Student: Which surface of the target, a clostridial thioredoxin reductase, does this nanobody cover? Here are the sequences.

Target: MTDIVIIGGGPAGISAALTAAQRGKTSVIITSAPEDSLLWKAEKIDNYPGLPGITGKDLIAVLTKHAEGVGVKFIRGKALSIIPMGNRFGVSVGMDFVDCGAVILATGVARGKAFPGEKEFLGAGVSYCATCDGMLYREKNIAVIGLSAEAPEEAEFLRSIGCNVEYFDGKRAKKYEIKGAERVESLTADGESYPVDGVFILRAGVAPDTLLPGLETDKGHIRADAEMATNIPGVFAAGDCIGAPYQVPKAAGEGNIAGISAARYVESRAGE

Starting nanobody: EVQLVESGGGLVQAGGSLRLSCVASGINFKFTGHAWYRQPPGNERDWVATIILVERIDADSVKGRFTVSRDNAKNTLYLQMNSLEPEDTATYYCWDNTAGIWGQGTLVTVSS

Here is the predicted structure of the unmutated complex.
Amino acid sequence: MTDIVIIGGGPAGISAALTAAQRGKTSVIITSAPEDSLLWKAEKIDNYPGLPGITGKDLIAVLTKHAEGVGVKFIRGKALSIIPMGNRFGVSVGMDFVDCGAVILATGVARGKAFPGEKEFLGAGVSYCATCDGMLYREKNIAVIGLSAEAPEEAEFLRSIGCNVEYFDGKRAKKYEIKGAERVESLTADGESYPVDGVFILRAGVAPDTLLPGLETDKGHIRADAEMATNIPGVFAAGDCIGAPYQVPKAAGEGNIAGISAARYVESRAGE
Amino acid sequence: EVQLVESGGGLVQAGGSLRLSCVASGINFKFTGHAWYRQPPGNERDWVATIILVERIDADSVKGRFTVSRDNAKNTLYLQMNSLEPEDTATYYCWDNTAGIWGQGTLVTVSS
């Protein structure tokens, strides 16, 4: 059993994991490919004390190596749901499952808005997980909207199990609308309609309030207090996902606070 | 419109069995999480059992006695309750984690 699951492997998430380790708590960081982060693309970071002029890519590498050195475990994957289970949580990651005592959301900059029809048809033709839902679409026509580094491989997986895949990325189309009645019937991509039985929208991560229904947000940012606590006991949030400023030092500082708070929460529930 | 409707509650003697059903409409069941909760009279709502992907996790108080399952073709979540005890008396609710909604509940009364 893991004490703390951290969703996001950036400065906030790693800072939280390091802090949890100092307090004797085990943690797992669930993270997508670093290439999908805005931090990876930063050519120069001059406001992180001690590492002047470091690139975003090198900073991620330094932070990751530090966390691994203190025993933090990493799962490369996309967290798909968080379910409260009494005084614990279950976190699904692809076809895997992690049972934990507390969750820290360090998911980074709020994703772009959902496409028209996306929320309406989630579970009725829209899916975020190829390995979870792909078998439902064998020999059927599906669209894949690839919005992550791993999306092309996931699309090939869908083809390998027998789905008829039409693949879309930002080079092919920019505006999407999912249409149907009770279920998905078509995808409109830049004004052109494609009849499909389902749409896979493969981003690097799932939005926090989709991961955990009932999580309070304000204009796409997770609402958190001074101790990084959300409205859901045992769930904490840190870094860009709770709003501005969007800076590495702020994210690392909030990750430290979230790590302390999550560790205290786990300690307060010990023996339950 | 998304709805969850529980059924199968009723009065049963201690040691007996009941099977609860939760029928979903307005969504298709899928490999995301579903759960049963219960609210004993005068108490808060407690978690009972979760099914997520293919994993089934039960609360310690019902472990070995209750089994959660689902039939995706019928959009139905089930709770098989065996060896019922008076402490199991509660209103039972199903929960869909994707839509973030509750059903209206079904009352289970376990008599001595």
């Amino acid at each position: 059993m893991t004490d703390i699951v951290i969703i996001g492997g950036g400065p906030a998430g790693i800072s939280a994991a390091l802090t949890a380790a100092q307090r004797g708590k085990t943690s797992v960081i669930i993270t997508s490919a670093p290439e999908d982060s805005l931090l990876w693309k930063a050519e120069k970071i001059d406001n992180y004390p001690g590492l002047p002029g470091i690139t975003g890519k090198d900073l991620i590498a330094v932070l990751t190596k530090h966390a691994e050195g203190v025993g933090v475990k990493f799962i490369r994957g996309k967290a798909l749901s968080i379910i409260p289970m009494g005084n614990r949580f279950g976190v699904s990651v692809g076809m895997d499952f992690v049972d934990c005592g507390a969750v820290i959301l360090a998911t980074g900059v709020a994703r772009g808005k959902a496409f028209p029809g996306e929320k309406e048809f989630l579970g009725a033709g829209v899916s975020y997980c190829a390995t979870c839902d792909g078998m439902l679409y064998r020999e059927k026509n599906i669209a894949v909207i690839g919005l992550s580094a791993e999306a092309p491989e996931e699309a090939e997986f869908l083809r390998s199990i027998g789905c008829n895949v039409e693949y879309f990325d930002g080079k092919r189309a920019k505006k999407y609308e999912i249409k149907g009645a009770e279920r998905v019937e078509s995808l409109t991509a830049d004004g052109e309609s494609y009849p499909v039985d389902g749409v896979f929208i493969l981003r690097a991560g799932v939005a926090p309030d989709t991961l955990l229904p009932g999580l309070e947000t304000d204009k796409g940012h997770i609402r958190a207090d001074a101790e990084m606590a959300t409205n859901i006991p045992g769930v904490f949030a840190a870094g860009d996902c709770i709003g501005a400023p969007y800076q590495v030092p702020k994210a690392a500082g909030e990750g430290n606070i979230a790590g302390i708070s999550a560790a205290r929460y786990v300690e307060s529930r010990a023996g339950e | 419109e998304v709805q969850l409707v529980e059924s199968g509650g009723g009065l049963v003697q201690a040691g007996g069995s009941l099977r609860l059903s939760c029928v979903a409409s307005g969504i298709n069941f899928k490999f995301t999480g579903h759960a049963w909760y219960r609210q004993p009279p005068g108490n808060e709502r407690d978690w009972v059992a979760t099914i997520i992907l293919v994993e089934r996790i039960d609360a310690d108080s019902v472990k070995g006695r209750f089994t959660v399952s689902r039939d995706n073709a019928k959009n139905t979540l089930y709770l098989q309750m065996n060896s019922l005890e008076p402490e199991d008396t509660a209103t039972y609710y199903c929960w869909d984690n994707t839509a973030g909604i509750w059903g209206q509940g079904t009352l289970v009364t376990v008599s001595s």

Tutor: It covers a patch of beta strands and the loops and helices beside them. All structures and binding outcomes here are model predictions, so experiments might show something different. Numbering runs sequentially along each chain, with no antibody scheme. Each step makes substitutions in the template, the best design so far.

Student: What does G33K/T98V do, in CDR1 and CDR3?

Tutor: It gives a poorer predicted binder. In the template, G33 grazes target I83 and T98 rests against target L122. The variant has no reliable pose. Lysine may be too large for a glycine's place, but this step cannot separate the two substitutions. The starting design stays.

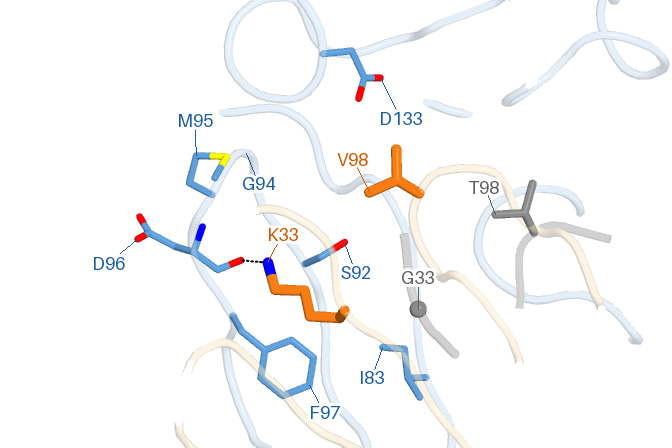
G33K/T98V near target I83, S92 and F97, with old side chains gray, new ones orange and target residues blue. Only one of the repeated predictions is pictured each time, with dashes for its possible hydrogen bonds; the text follows the consensus of the predictions, so the two can differ.

Student: And I52L, in CDR2?

Tutor: That is predicted to be damaging, so it is dropped. I52 fits against target I83, S92 and F97, whereas leucine yields no dependable pose. The two residues are equally large but branch differently, which suggests that this mostly hydrophobic spot is sensitive to shape.

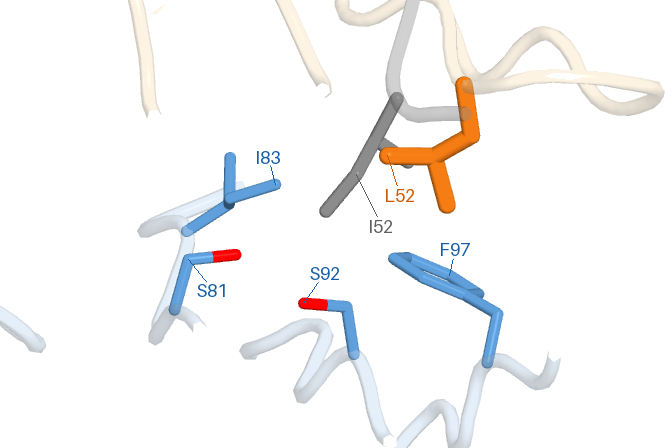
I52L beside target S81, I83, S92 and F97.

Student: How does K30M, in CDR1, fare?

Tutor: It makes a far better predicted binder and becomes the template. K30 lies against target G123, while methionine only brushes target D133 and L136. Nearby, binder N28 gains a backbone-to-backbone hydrogen bond with G123. Methionine's own contacts seem too light to explain the gain, so replacing the charged lysine may let the loop settle more favorably.

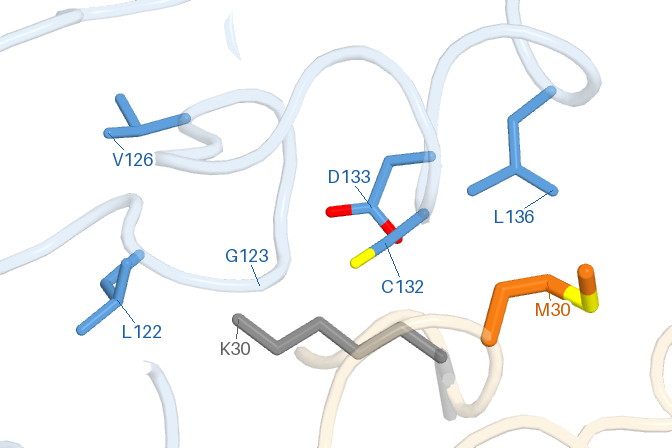
K30M with target G123, D133 and L136.

Student: What about G100N, in CDR3?

Tutor: The prediction is that it is damaging. Asparagine presses on target P213, which glycine hardly reaches, and binder F31 and W95 gain contact with target Y128 and I83, respectively. However, binder N97 loses its hydrogen bond to the backbone of target I82. That bond may be worth more than the added packing. G100 stays.

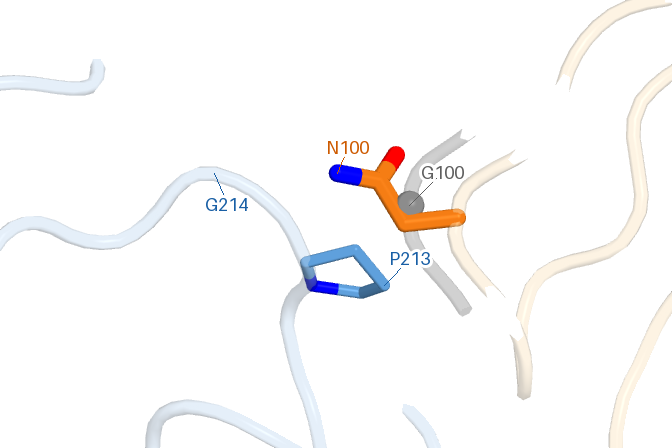
G100N next to target P213 and G214.

Student: What comes of N28E/I52Q, in CDR1 and CDR2?

Tutor: A far poorer predicted binder, which is set aside. E28 keeps the backbone bond with target G123 and adds a salt bridge to target R183, while binder N97 gains a hydrogen bond to the backbone of target L211. Q52 still meets target S92 and F97 but loses I83. A polar amide plausibly suits that spot badly, though neither substitution is isolated here.

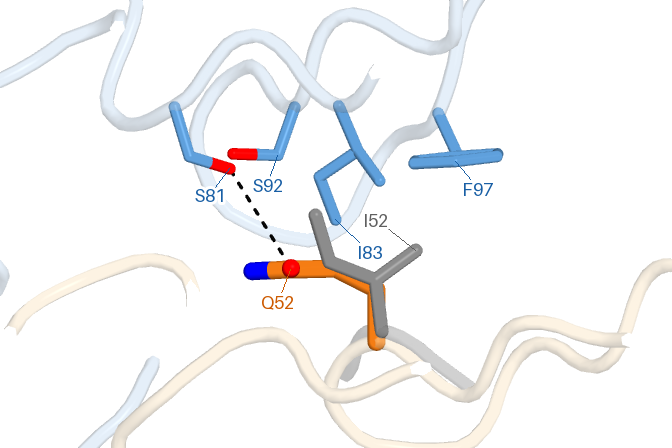
I52Q among target S81, I83, S92 and F97.

Student: And I27L/N97D, in CDR1 and CDR3?

Tutor: Together they are predicted to be severely damaging, and the template is unchanged. I27 contacts target G123, and N97 sits against target I83 and P213 while bonding to the I82 backbone. No trustworthy pose remains afterward. Aspartate cannot donate a hydrogen bond as asparagine's amide can, which might matter, but the leucine could also contribute.

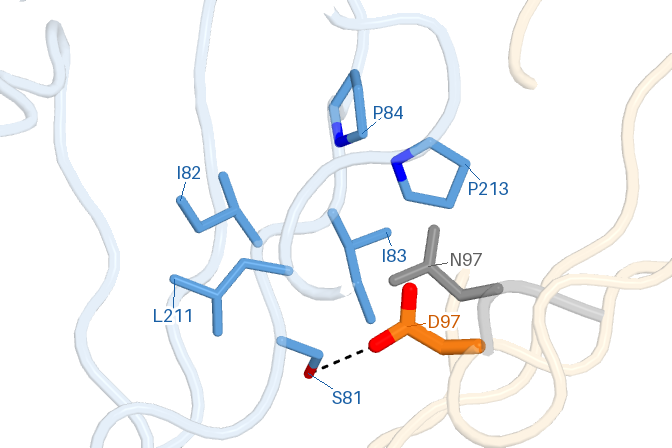
N97D near target I82, I83 and P213.

Student: What happens with T98D, in CDR3?

Tutor: This is a much poorer predicted binder, so threonine stays. Aspartate gives up the contact with target L122 and finds no steady replacement. Binder I52 also loses target S92, and binder N97 loses target P213. A charge is probably a bad neighbor for leucine, and the disturbance appears to spread.

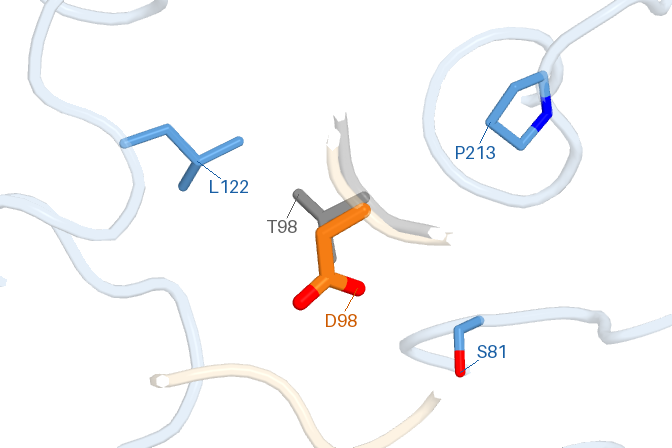
T98D with target S81, L122 and P213.

Student: How about H34N/T98I, in CDR1 and CDR3?

Tutor: The pair is predicted to be damaging and is not kept. Asparagine skims target I83 as histidine does, and isoleucine leans on target L122 as threonine does. The contacts do not explain the decline or say which substitution causes it.

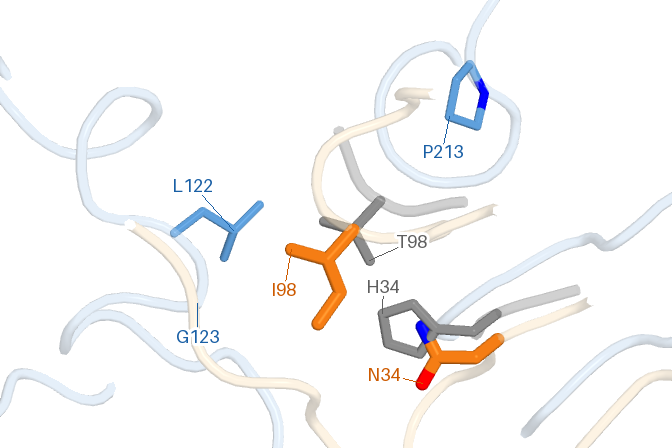
H34N/T98I, shown with target L122, G123 and P213.

Student: And T98V by itself?

Tutor: Alone, it produces a poorer predicted binder and is discarded. Valine preserves the contact with target L122, although binder E55 loses target F97. Valine is nearly threonine's shape but has no hydroxyl, so that group may help, perhaps by supporting the loop or staying hydrated.

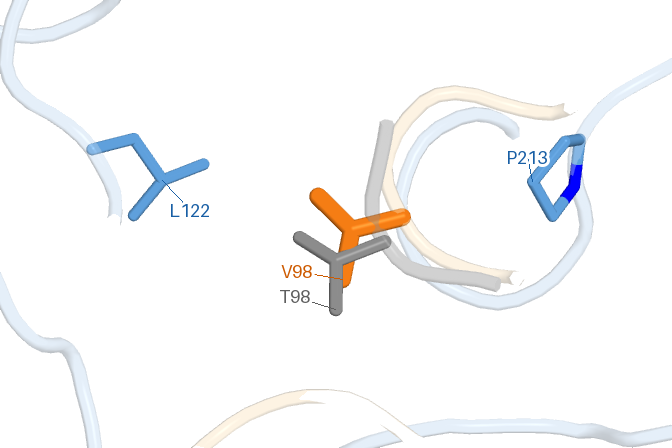
T98V beside target L122 and P213.

Student: What does F31S do in CDR1?

Tutor: It is predicted to be damaging, so F31 remains. Phenylalanine packs against target C132, and its backbone hydrogen-bonds to target D133. Serine also bonds to D133 but loses the C132 packing. A small polar side chain apparently cannot replace the surface that the ring buries.

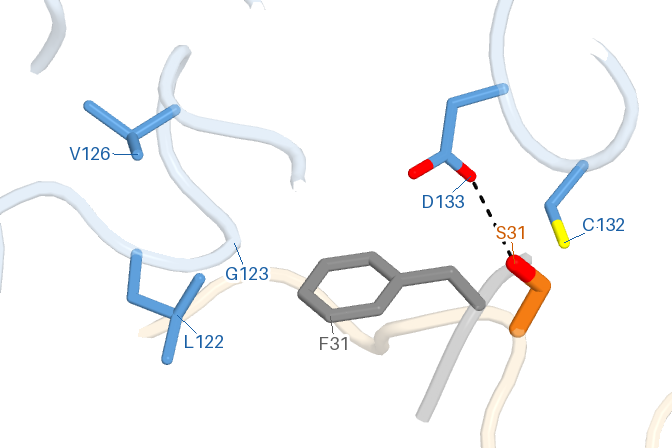
F31S near target V126, C132 and D133.

Student: And L53H/N97M, in CDR2 and CDR3?

Tutor: The result is a far poorer predicted binder, and neither is carried forward. In the template, L53 nestles against target M95 and C132, and N97 bonds to the target I82 backbone. The variant has no convincing placement. Histidine brings polarity to a hydrophobic contact, and methionine lacks the amide, so either could be responsible.

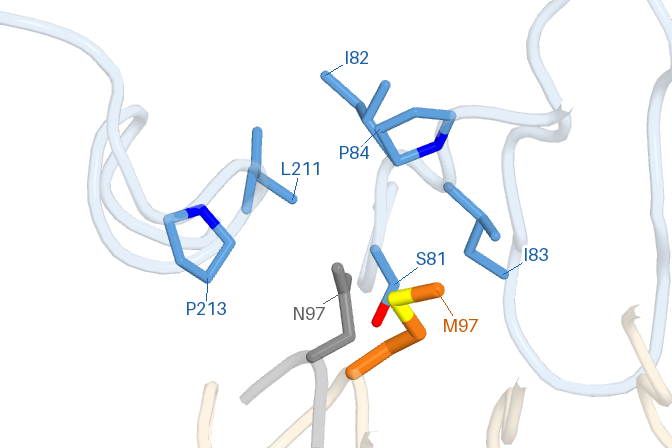
N97M with target I82, I83 and P213.

Student: What about N28I, in CDR1?

Tutor: It is predicted to be strongly advantageous, and it joins K30M in the template. Position 28 loses its backbone bond with target G123, and isoleucine makes no steady target contact. Its neighbor F29, though, now packs against target G123, V126 and D133. The loop seems to rearrange and bring that ring into use. This apparently outweighs other losses: binder I27 with target G123, binder N97 with target P213, and binder Y37's hydrogen bond to the target P84 backbone.

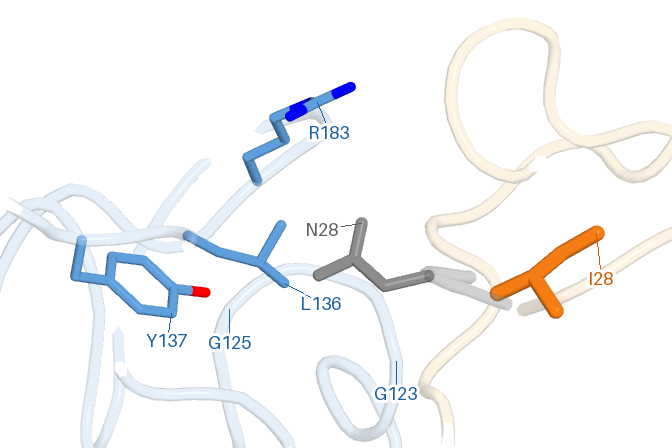
N28I with target G123, L136, Y137 and R183.

Student: How does T98F, in CDR3, turn out?

Tutor: It is a much poorer predicted binder, so the template stands. The ring reaches target Y128 as well as L122, and binder I28 forms a backbone bond with target G123. But binder F29 loses its packing on G123, V126 and D133. Bulk in CDR3 may push CDR1 out of its favorable arrangement.

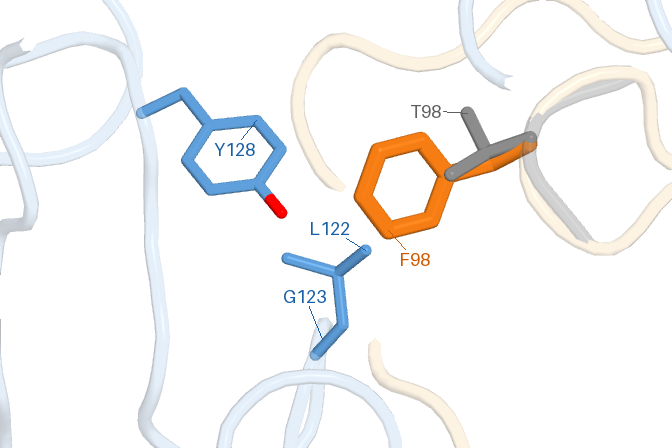
T98F near target L122, G123 and Y128.

Student: And E55F/A99K, in CDR2 and CDR3?

Tutor: These are predicted to be advantageous together and enter the template. E55 touches target F97, while F55 covers both D96 and F97. A99 has no steady contact, whereas K99 lies along target L122 and hydrogen-bonds to the backbones of target K119 and E120. Lysine suits such a place, with a hydrocarbon stem for packing and a tip that donates hydrogen bonds. The backbones of binder S25 and G26 also gain bonds to target R183, and binder F31 reaches target Y128, while binder M30 and W95 lose target M95 and P213, respectively. Neither substitution can be credited alone.

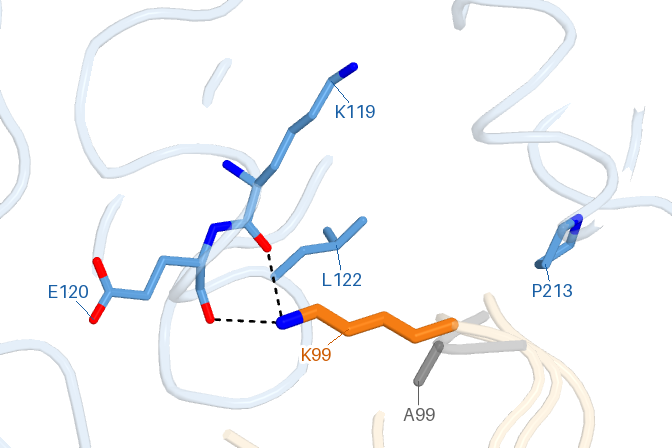
A99K with target K119, E120, L122 and P213.

Student: Which design is best overall?

Tutor: The one carrying N28I/K30M/E55F/A99K. It is a far better predicted binder than the start, and its modelled interface is confident.

Final nanobody: EVQLVESGGGLVQAGGSLRLSCVASGIIFMFTGHAWYRQPPGNERDWVATIILVFRIDADSVKGRFTVSRDNAKNTLYLQMNSLEPEDTATYYCWDNTKGIWGQGTLVTVSS

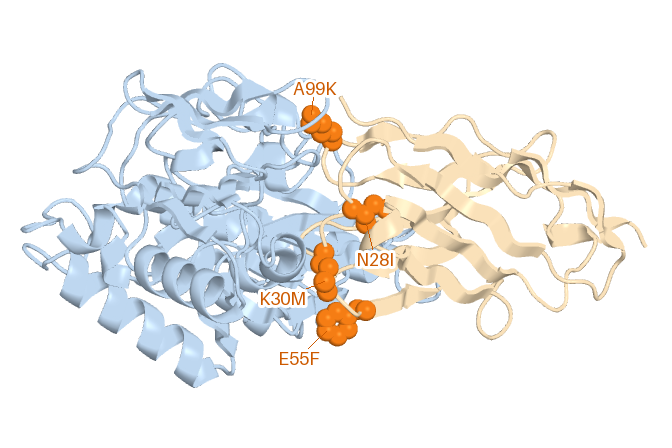
The final complex, with the target pale blue, the binder pale orange and side chains that differ from the start as orange spheres.

Student: So what does this target want from a binder?

Tutor: The predictions favor aromatic rings at binder positions 29 and 31. F29 spreads over target G123, G125 to S127, D133, L136 and Y137, while F31 meets target L80, S127 to C129 and C132. Beside them, isoleucine at 28 and methionine at 30 are preferred to the original polar residues, probably for how they arrange the loop.

On the target's strands, the predictions favor a largely hydrophobic face, with binder W47, T50, I52, L53, F55 and I57 covering I83, M85, M95 and F97. Position 52 prefers isoleucine even to leucine. In CDR3, the favored design has N97 and K99 bonding to target backbone, T98 against target L122, and glycine at 100. The evidence for F55, K99, L53 and N97 comes from paired substitutions, so it is less certain.

The predictions argue against shrinking F31 to serine and against charge, bulk or a lost hydroxyl at 98. They also warn against counting on a new contact when it displaces F29's packing or N97's hydrogen bond.